Researcher: The surface this three-helix minibinder covers is mostly helices and loops, with hydrophobic patches among charged side chains. It belongs to a ubiquitin-like domain-containing protein from Chlamydomonas.

The target sequence is: MELGNLESTRGAYQNTKQMEADEEQGDEVTLVLKLPDGAYEHRFKIGVTVAYVKLVIEKEHGLAMDKTLLKLNGKLLLDPFSLCDCQGVAAGLKIDVEVIRC

The starting binder, our first template, is: NNMSKKKIKRRVIKMMRIVFKEMSLKEEIRIAKSLINISKEQLEEVESEFDKEVLIVAIEELEEFLKELEEELASQ

Predicted complex (target, then binder):
């Protein structure tokens, strides 16, 4: 069976770079990431996802994504959720997020 | 009140687009495997049916994506 759907996962990803820029615009929130070695401030567009925050943590702090859990006020944050979907997160705030090695 | 599976899929695709921006094929494979692993671990711990459905959809989309990436790698 050849391509049965032009909107395959990879296809959609490869063809959305221009739309990606539009979705990454907007208001920002500051996350105070409480890693084991200290607290670090990172600014994010409020529409990015929890998975993206983990990617930034891996790139800048060396903690592997598959060994990282994020909690906000004791609640586990799921990778597909956008920051603006999390209770208590709003533009212009500084939000403490626990970064837990698992 | 209930988010449709279609809306959940759209959020998963948004996550993938943001995360996999400007990566090499090998890095895409590594990150996809990482996201699958942690999603499976989270699936065992979440209690709400909505959270379970979100994670199930994420695993399904990421596994299909990973398969496409590995086929592309093999064709090089």
């Amino acid at each position: 069976m050849e391509l049965g759907n032009l909107e395959s996962t990879r296809g959609a990803y490869q063809n959305t770079k221009q739309m990606e820029a539009d979705e990454e615009q907007g208001d920002e929130v500051t996350l105070v990431l409480k890693l084991p070695d200290g607290a670090y401030e990172h600014r994010f567009k409020i529409g990015v996802t929890v998975a993206y925050v983990k990617l930034v943590i891996e790139k800048e702090h060396g903690l592997a994504m598959d060994k990282t859990l994020l909690k906000l006020n004791g609640k586990l944050l799921l990778d597909p959720f956008s920051l603006c979907d999390c209770q208590g997160v709003a533009a212009g705030l500084k939000i403490d997020v626990e970064v837990i090695r698992c | 009140n209930n988010m449709s599976k279609k809306k959940i899929k759209r959020r998963v695709i948004k996550m993938m687009r943001i995360v996999f921006k400007e990566m090499s094929l090998k890095e895409e494979i590594r990150i996809a495997k990482s996201l699958i692993n942690i999603s499976k671990e989270q699936l065992e711990e979440v209690e709400s049916e909505f959270d379970k459905e979100v994670l199930i959809v994420a695993i399904e989309e990421l596994e299909e994506f990973l398969k496409e990436l590995e086929e592309e790698l093999a064709s090089q």

Modeller: Every structure here, and every gain, loss or neutral effect, is computed rather than measured. Mutations are always in the binder.

Researcher: Are Arg11 to Ala, Phe20 to Tyr and Lys21 to Arg together tolerated without loss of predicted affinity?

Modeller: No, predicted affinity falls sharply. In helix 1, Ala11 gives up a salt bridge to target Asp85 and rests against target Pro80. Tyr20 finds no lasting partner, while loop residue Arg21 pairs with target Glu24. The three effects cannot be separated, and the template stays.

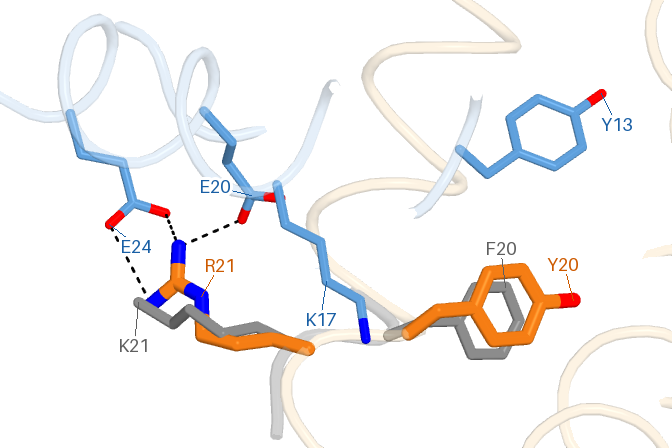
Lys21 to Arg and Phe20 to Tyr near target Tyr13 and Glu24, with old side chains gray, new ones orange and target residues blue. These views use one predicted model apiece and draw its polar contacts as dashes; only those that persist from model to model count as bonds in the text.

Researcher: Do Asn37 to Lys and Asp51 to Asn improve predicted binding, or are they a liability?

Modeller: They improve it, and this variant becomes the template. In helix 2, Asn37 only grazes target Asp66, whereas Lys37 forms a salt bridge with it, despite target Lys67 nearby. In helix 3, Asn51 keeps the contact with target Leu78 while shedding a charge, which may suit that hydrophobic neighbour. Either mutation could be responsible.

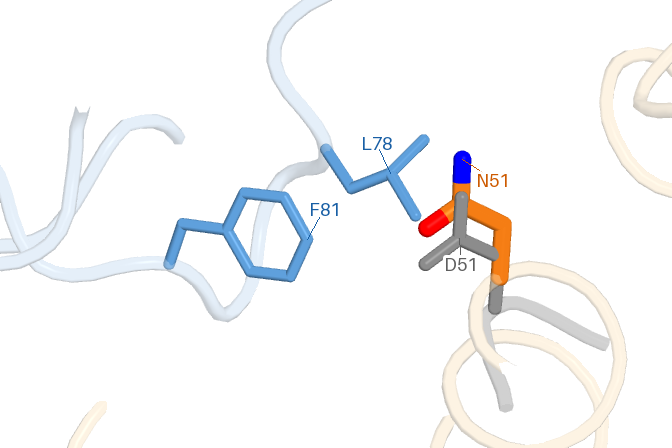
Asp51 to Asn beside target Leu78 and Phe81.

Researcher: If the template acquires Glu68 to Asp, which way would binding move?

Modeller: Probably nowhere; the prediction stays flat. Glu68, in helix 3, hydrogen-bonds to the backbone of target Thr9 and Arg10. The shorter Asp loses those bonds, so they seem dispensable. The template keeps Glu.

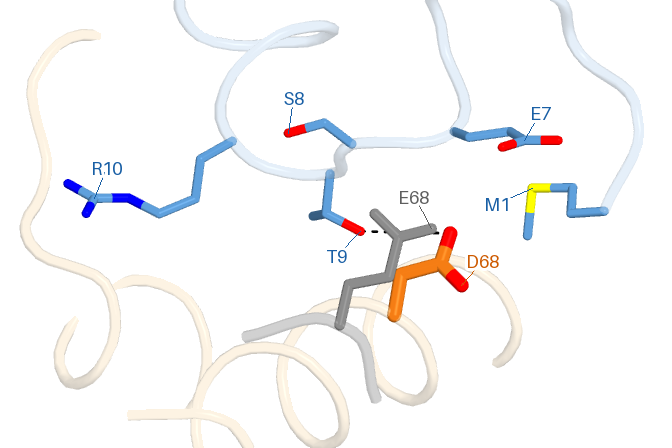
Glu68 to Asp near target Thr9 and Arg10.

Researcher: Do Glu28 to Lys, Leu35 to Phe and Leu69 to Met give better predicted affinity than the template has?

Modeller: No, far poorer, and no reliable complex emerges, so they are dropped. In the template, Glu28 of helix 2 and Leu69 of helix 3 both meet target Arg10, while Leu35 lies against target Met65. Reversing the charge facing Arg10 could repel it, and Phe could crowd Met65, but both are inferences.

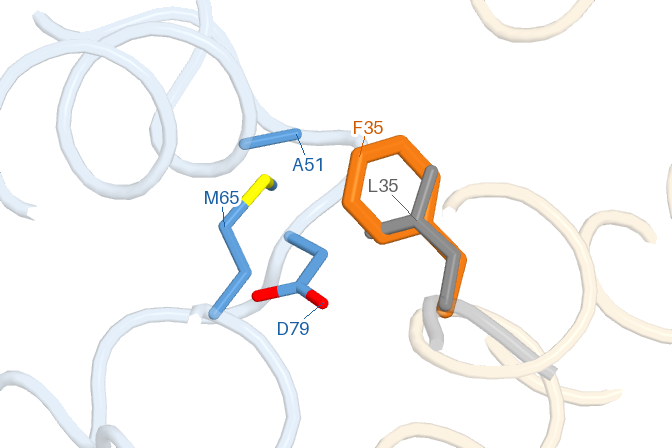
Leu35 to Phe among target Ala51, Met65 and Asp79.

Researcher: Should the combination of Arg17 to Phe, Phe20 to Tyr and Lys37 to Met be avoided?

Modeller: Yes, modelled binding drops steeply. Salt bridges from Arg17 to target Glu20 and from Lys37 to target Asp66 vanish, and the binder shifts, loosening helix 1 from target Thr49, Ala51 and Pro80. Tyr20 again lacks a partner. It appears in both this drop and the first, though never alone. The template stands.

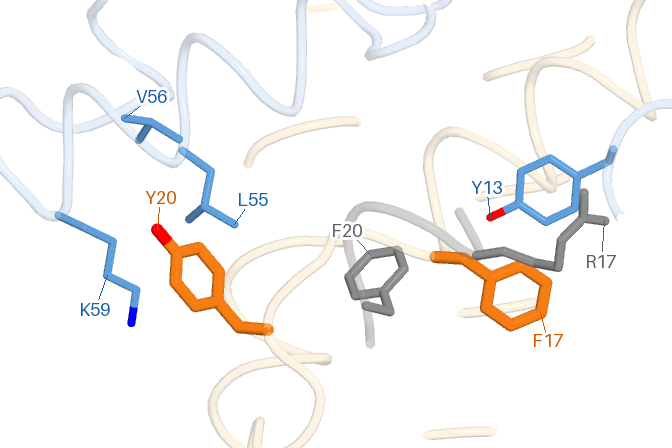
Arg17 to Phe and Phe20 to Tyr near target Tyr13 and Leu55, with the old binder overlaid on the new pose.

Researcher: Does a variant with Arg11 to Gln, Ile13 to Arg and Ile18 to Leu bind more tightly or more loosely in the model?

Modeller: More tightly, as predicted, making it the new template. Gln11 trades the salt bridge to target Asp85 for hydrogen bonds to target Ser82 and the Pro80 backbone, so that bridge appears unnecessary. Leu18 adds target Val48 to its contact with Tyr52, while Arg13 only brushes target Tyr13. Helix 1 may sit better, though no one mutation can be credited.

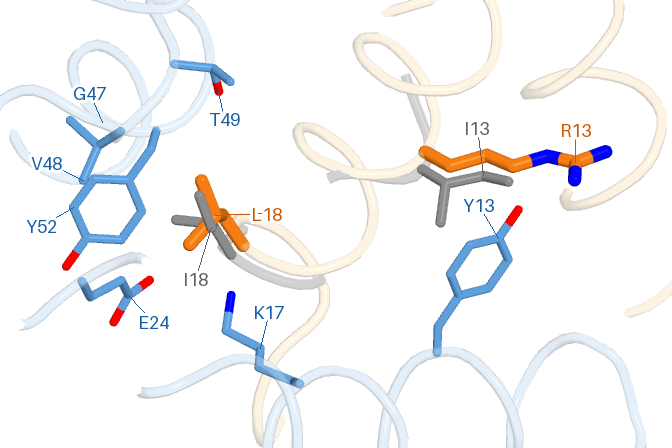
Ile18 to Leu and Ile13 to Arg near target Tyr13, Val48 and Tyr52.

Researcher: Are Met16 to Gln and Arg17 to Gln tolerated?

Modeller: Yes, with predicted affinity about unchanged. Helix 1 loses Met16's contact with target Tyr13 and Arg17's salt bridge, now with target Glu23. Neither looks essential, so a lost Arg17 bridge is unlikely to explain the earlier drop by itself. The template stays.

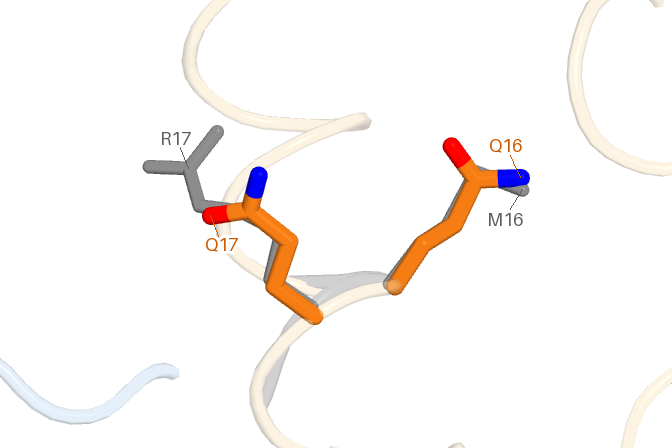
Arg17 to Gln and Met16 to Gln, with the old binder overlaid on the new pose and no target residue close enough to draw.

Researcher: Are Leu25 to Ile and Leu69 to Val an improvement or a liability?

Modeller: Neither; they are predicted to be neutral and are not kept. Both leucines lie against target Arg10. Val69 still does, while Ile25, in helix 2, makes only glancing contact. The packing around this arginine seems forgiving of modest changes in shape.

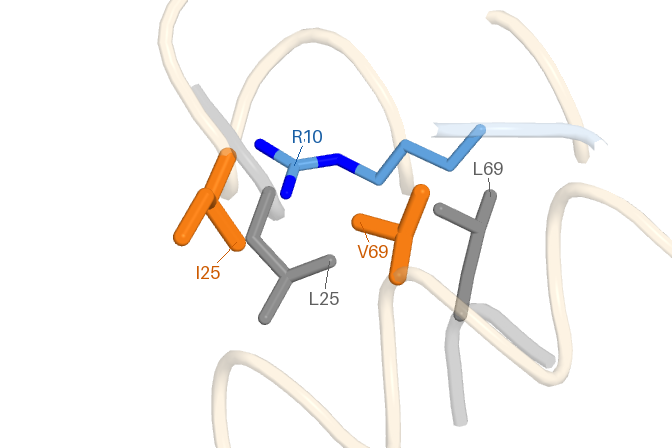
Leu69 to Val and Leu25 to Ile around target Arg10.

Researcher: Suppose the template gains Val19 to Thr and Ile56 to Thr. Where would binding go?

Modeller: It most likely stays level, so the template is unchanged. Val19, in helix 1, rests on target Ala51, which the similarly sized but polar Thr only skims. Position 56, in helix 3, has no consistent target contact either way.

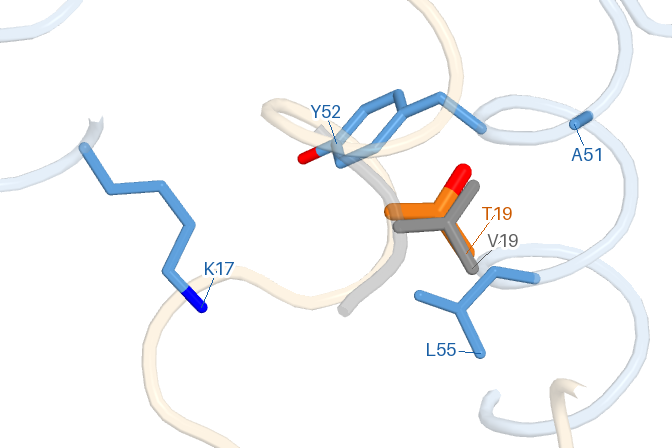
Val19 to Thr beside target Ala51, Tyr52 and Leu55.

Researcher: Do Arg17 to Val, Glu28 to Ala and Leu35 to Tyr give better affinity in the model?

Modeller: No, much poorer predicted affinity, with no dependable placement of the binder. Gln17 is tolerated, which points toward the other two mutations, although Val could also weaken helix 1. This is the second variant to remove the acid facing target Arg10 and put a ring beside target Met65, with the same result. Those changes remain entangled, and the template stays.

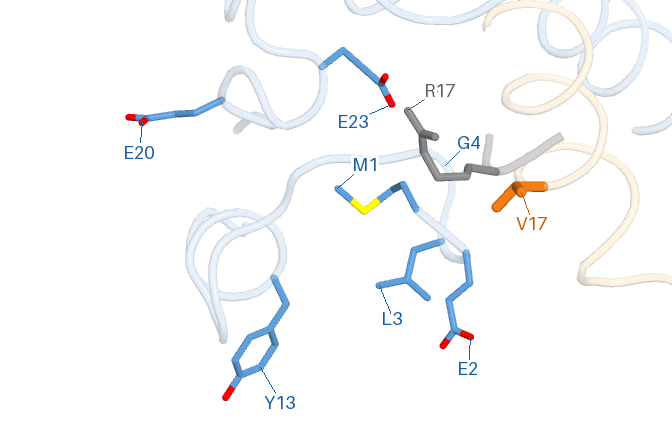
Arg17 to Val near target Tyr13, Glu20 and Glu23.

Researcher: Should Glu61 to Gly be avoided?

Modeller: Yes, predicted binding drops heavily and no convincing complex forms. Glu61 has no persistent target contact in this template, so contacts don't explain it. Glycine's flexibility may destabilize the middle of helix 3. Glu stays.

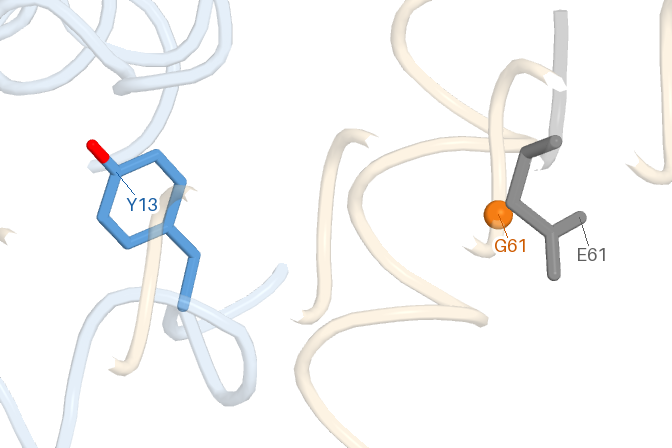
Glu61 to Gly near target Tyr13.

Researcher: With Leu18 to Ile and Leu55 to Asn, is modelled binding tighter or looser?

Modeller: Neither; it is expected to bind about as well, and the template stays. Ile18 reaches target Val48 and Tyr52 just as Leu does, suggesting that either isomer serves. In helix 3, Asn55 retains little of the leucine's contact with target Leu78, at no evident cost.

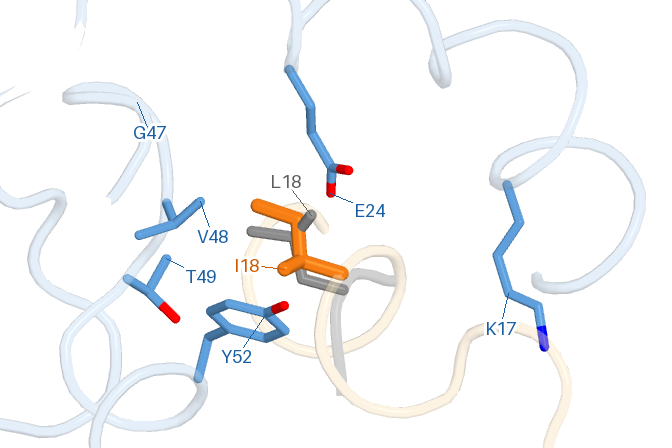
Leu18 to Ile beside target Val48 and Tyr52.

Researcher: Is Met15 to Lys tolerated?

Modeller: No, a great deal of predicted affinity is lost. Met15, in helix 1, nestles among target Thr49, Ala51, Asp79 and Pro80. Lys keeps only Thr49 and reaches toward target Ser82 and Asp85 instead. The binder shifts, and Gln11 loses its hydrogen bonds. A new salt bridge apparently cannot replace that hydrophobic fit, so Met stays.

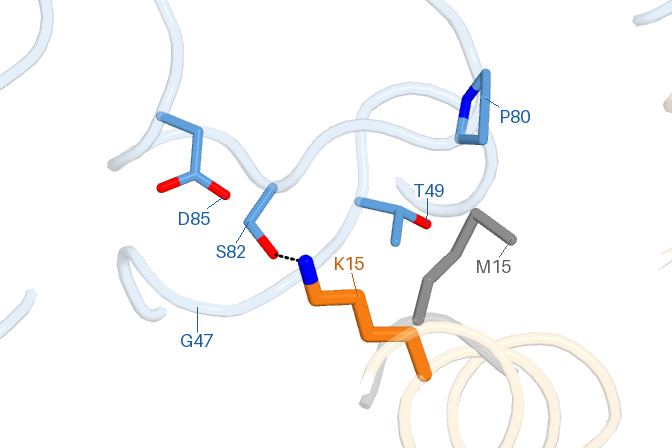
Met15 to Lys near target Thr49, Pro80, Ser82 and Asp85, with the old binder overlaid on the new pose.

Researcher: Does Glu41 to Ile help or hinder?

Modeller: It improves predicted binding and joins the template. Glu41, in helix 2, has no stable partner, and Ile only grazes target Asp66 and Cys102. However, neighbouring Gln42 gains contact with target Leu78 and a hydrogen bond to the Leu77 backbone. Removing an acid near Asp66 may let this end of the helix settle.

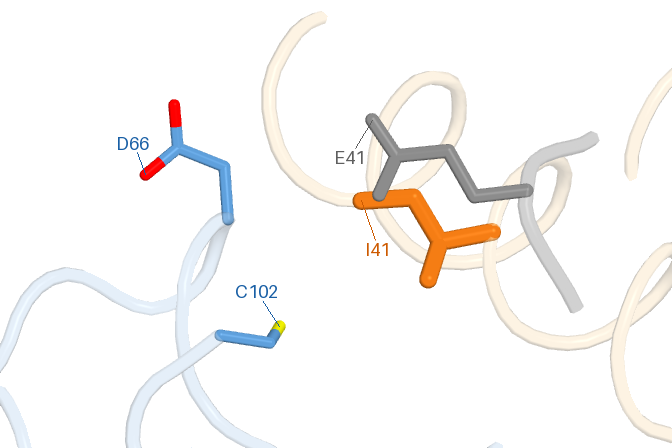
Glu41 to Ile near target Asp66 and Cys102.

Researcher: If the template takes on Met16 to Leu, Val19 to Tyr and Phe65 to Leu, which way would binding move?

Modeller: Far downward, most likely, so they are not kept. Tyr19 adds packing and a backbone hydrogen bond with target Tyr52. But Leu16 lets go of target Tyr13, and Leu65, in helix 3, loses the ring's contacts with target Thr9, Arg10 and Tyr13. Since Gln16 also loses its contact and is tolerated, the missing ring or the bulk of Tyr19 is the likelier cause.

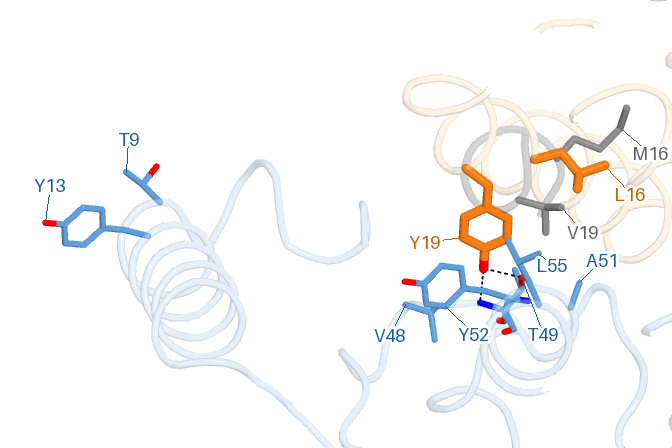
Val19 to Tyr and Met16 to Leu near target Tyr13, Ala51 and Tyr52.

Researcher: Does Ile38 to Val give better predicted affinity?

Modeller: No, about equal, and Ile stays. In helix 2, Ile38 sits against target Asp66 and Leu69, which the smaller Val touches only lightly. Binder Gln42 gains a hydrogen bond to the backbone of target Asp79, perhaps compensating.

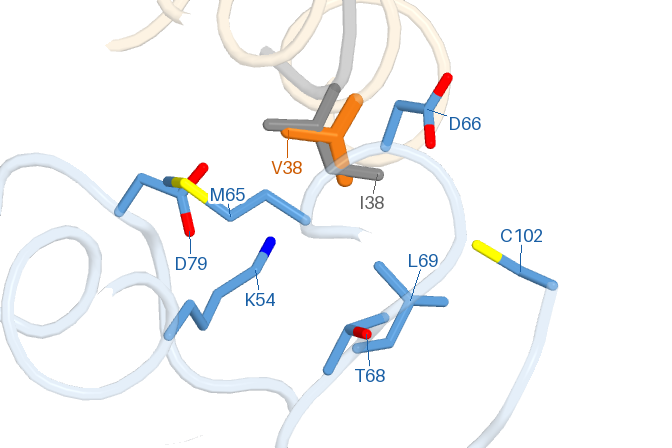
Ile38 to Val near target Met65, Asp66 and Leu69.

Researcher: Should Lys37 to Tyr with Glu64 to Ala be avoided?

Modeller: Not necessarily; the prediction is neutral, and the template stays. Tyr37 still leans on target Asp66 without the salt bridge, so that charge pair seems optional. Ala64, in helix 3, gives up only a faint contact with target Thr9.

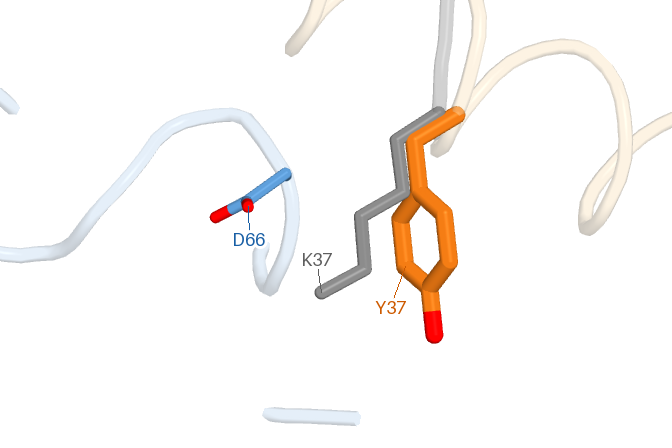
Lys37 to Tyr beside target Asp66.

Researcher: Does the variant with Arg13 to Ala and Ile38 to Leu bind more tightly or more loosely?

Modeller: Neither; its predicted binding is about the same, so it is not adopted. Ala13 loses the contact with target Tyr13. Leu38 keeps target Asp66 and exchanges target Leu69 for Met65, while binder Ile41 takes up Leu69. The helix seems able to redistribute this packing.

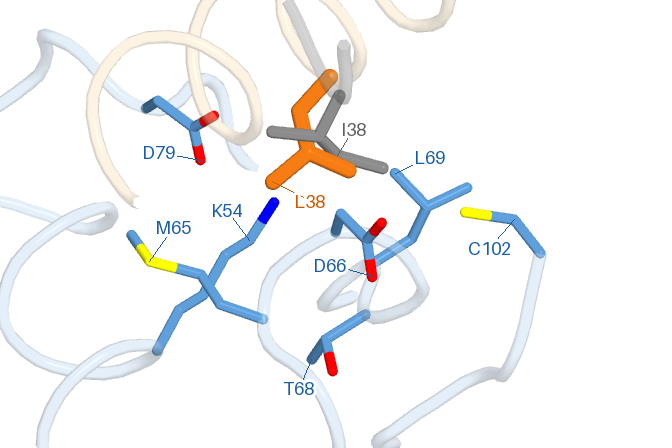
Ile38 to Leu near target Met65, Asp66 and Leu69.

Researcher: Which design is best overall?

Modeller: The template carrying Arg11 to Gln, Ile13 to Arg, Ile18 to Leu, Asn37 to Lys, Glu41 to Ile and Asp51 to Asn. It is predicted to bind far better than the start, with a confidently modelled interface.

Its sequence is: NNMSKKKIKRQVRKMMRLVFKEMSLKEEIRIAKSLIKISKIQLEEVESEFNKEVLIVAIEELEEFLKELEEELASQ

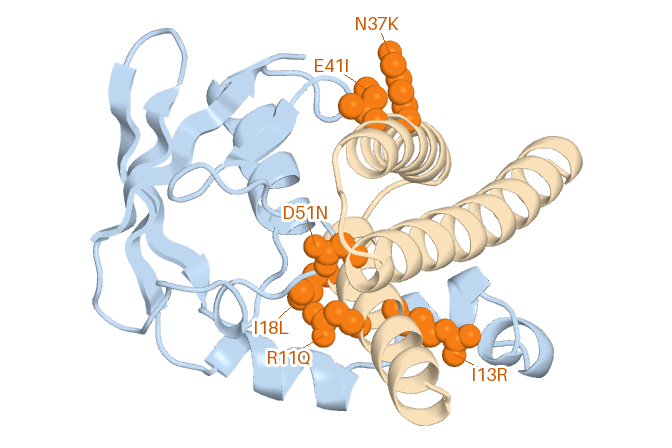
The final complex, with the target pale blue, the binder pale orange and side chains that differ from the start as orange spheres.

Researcher: What does this target want from a binder?

Modeller: The predictions favor hydrophobic Met15 against target Thr49, Ala51 and Pro80, and an uncharged Ile41 near target Asp66; single mutations support both. From combined changes, they more tentatively favor acidic Glu28 and aromatic Phe65 at target Arg10, Leu35 at target Met65, Gln11 by target Ser82, and neutral Asn51 at target Leu78. Aliphatic residues suit positions 18 and 38, and a small side chain suits 19. The salt bridges from 17 and 37 appear optional.

They disfavor Lys at 15 and Gly at 61, where Glu hydrogen-bonds to target Tyr13 in the final model. Aromatics at 35, hydrophobic residues at 17 and Tyr at 19 or 20 also warrant caution, though each appears only alongside other mutations.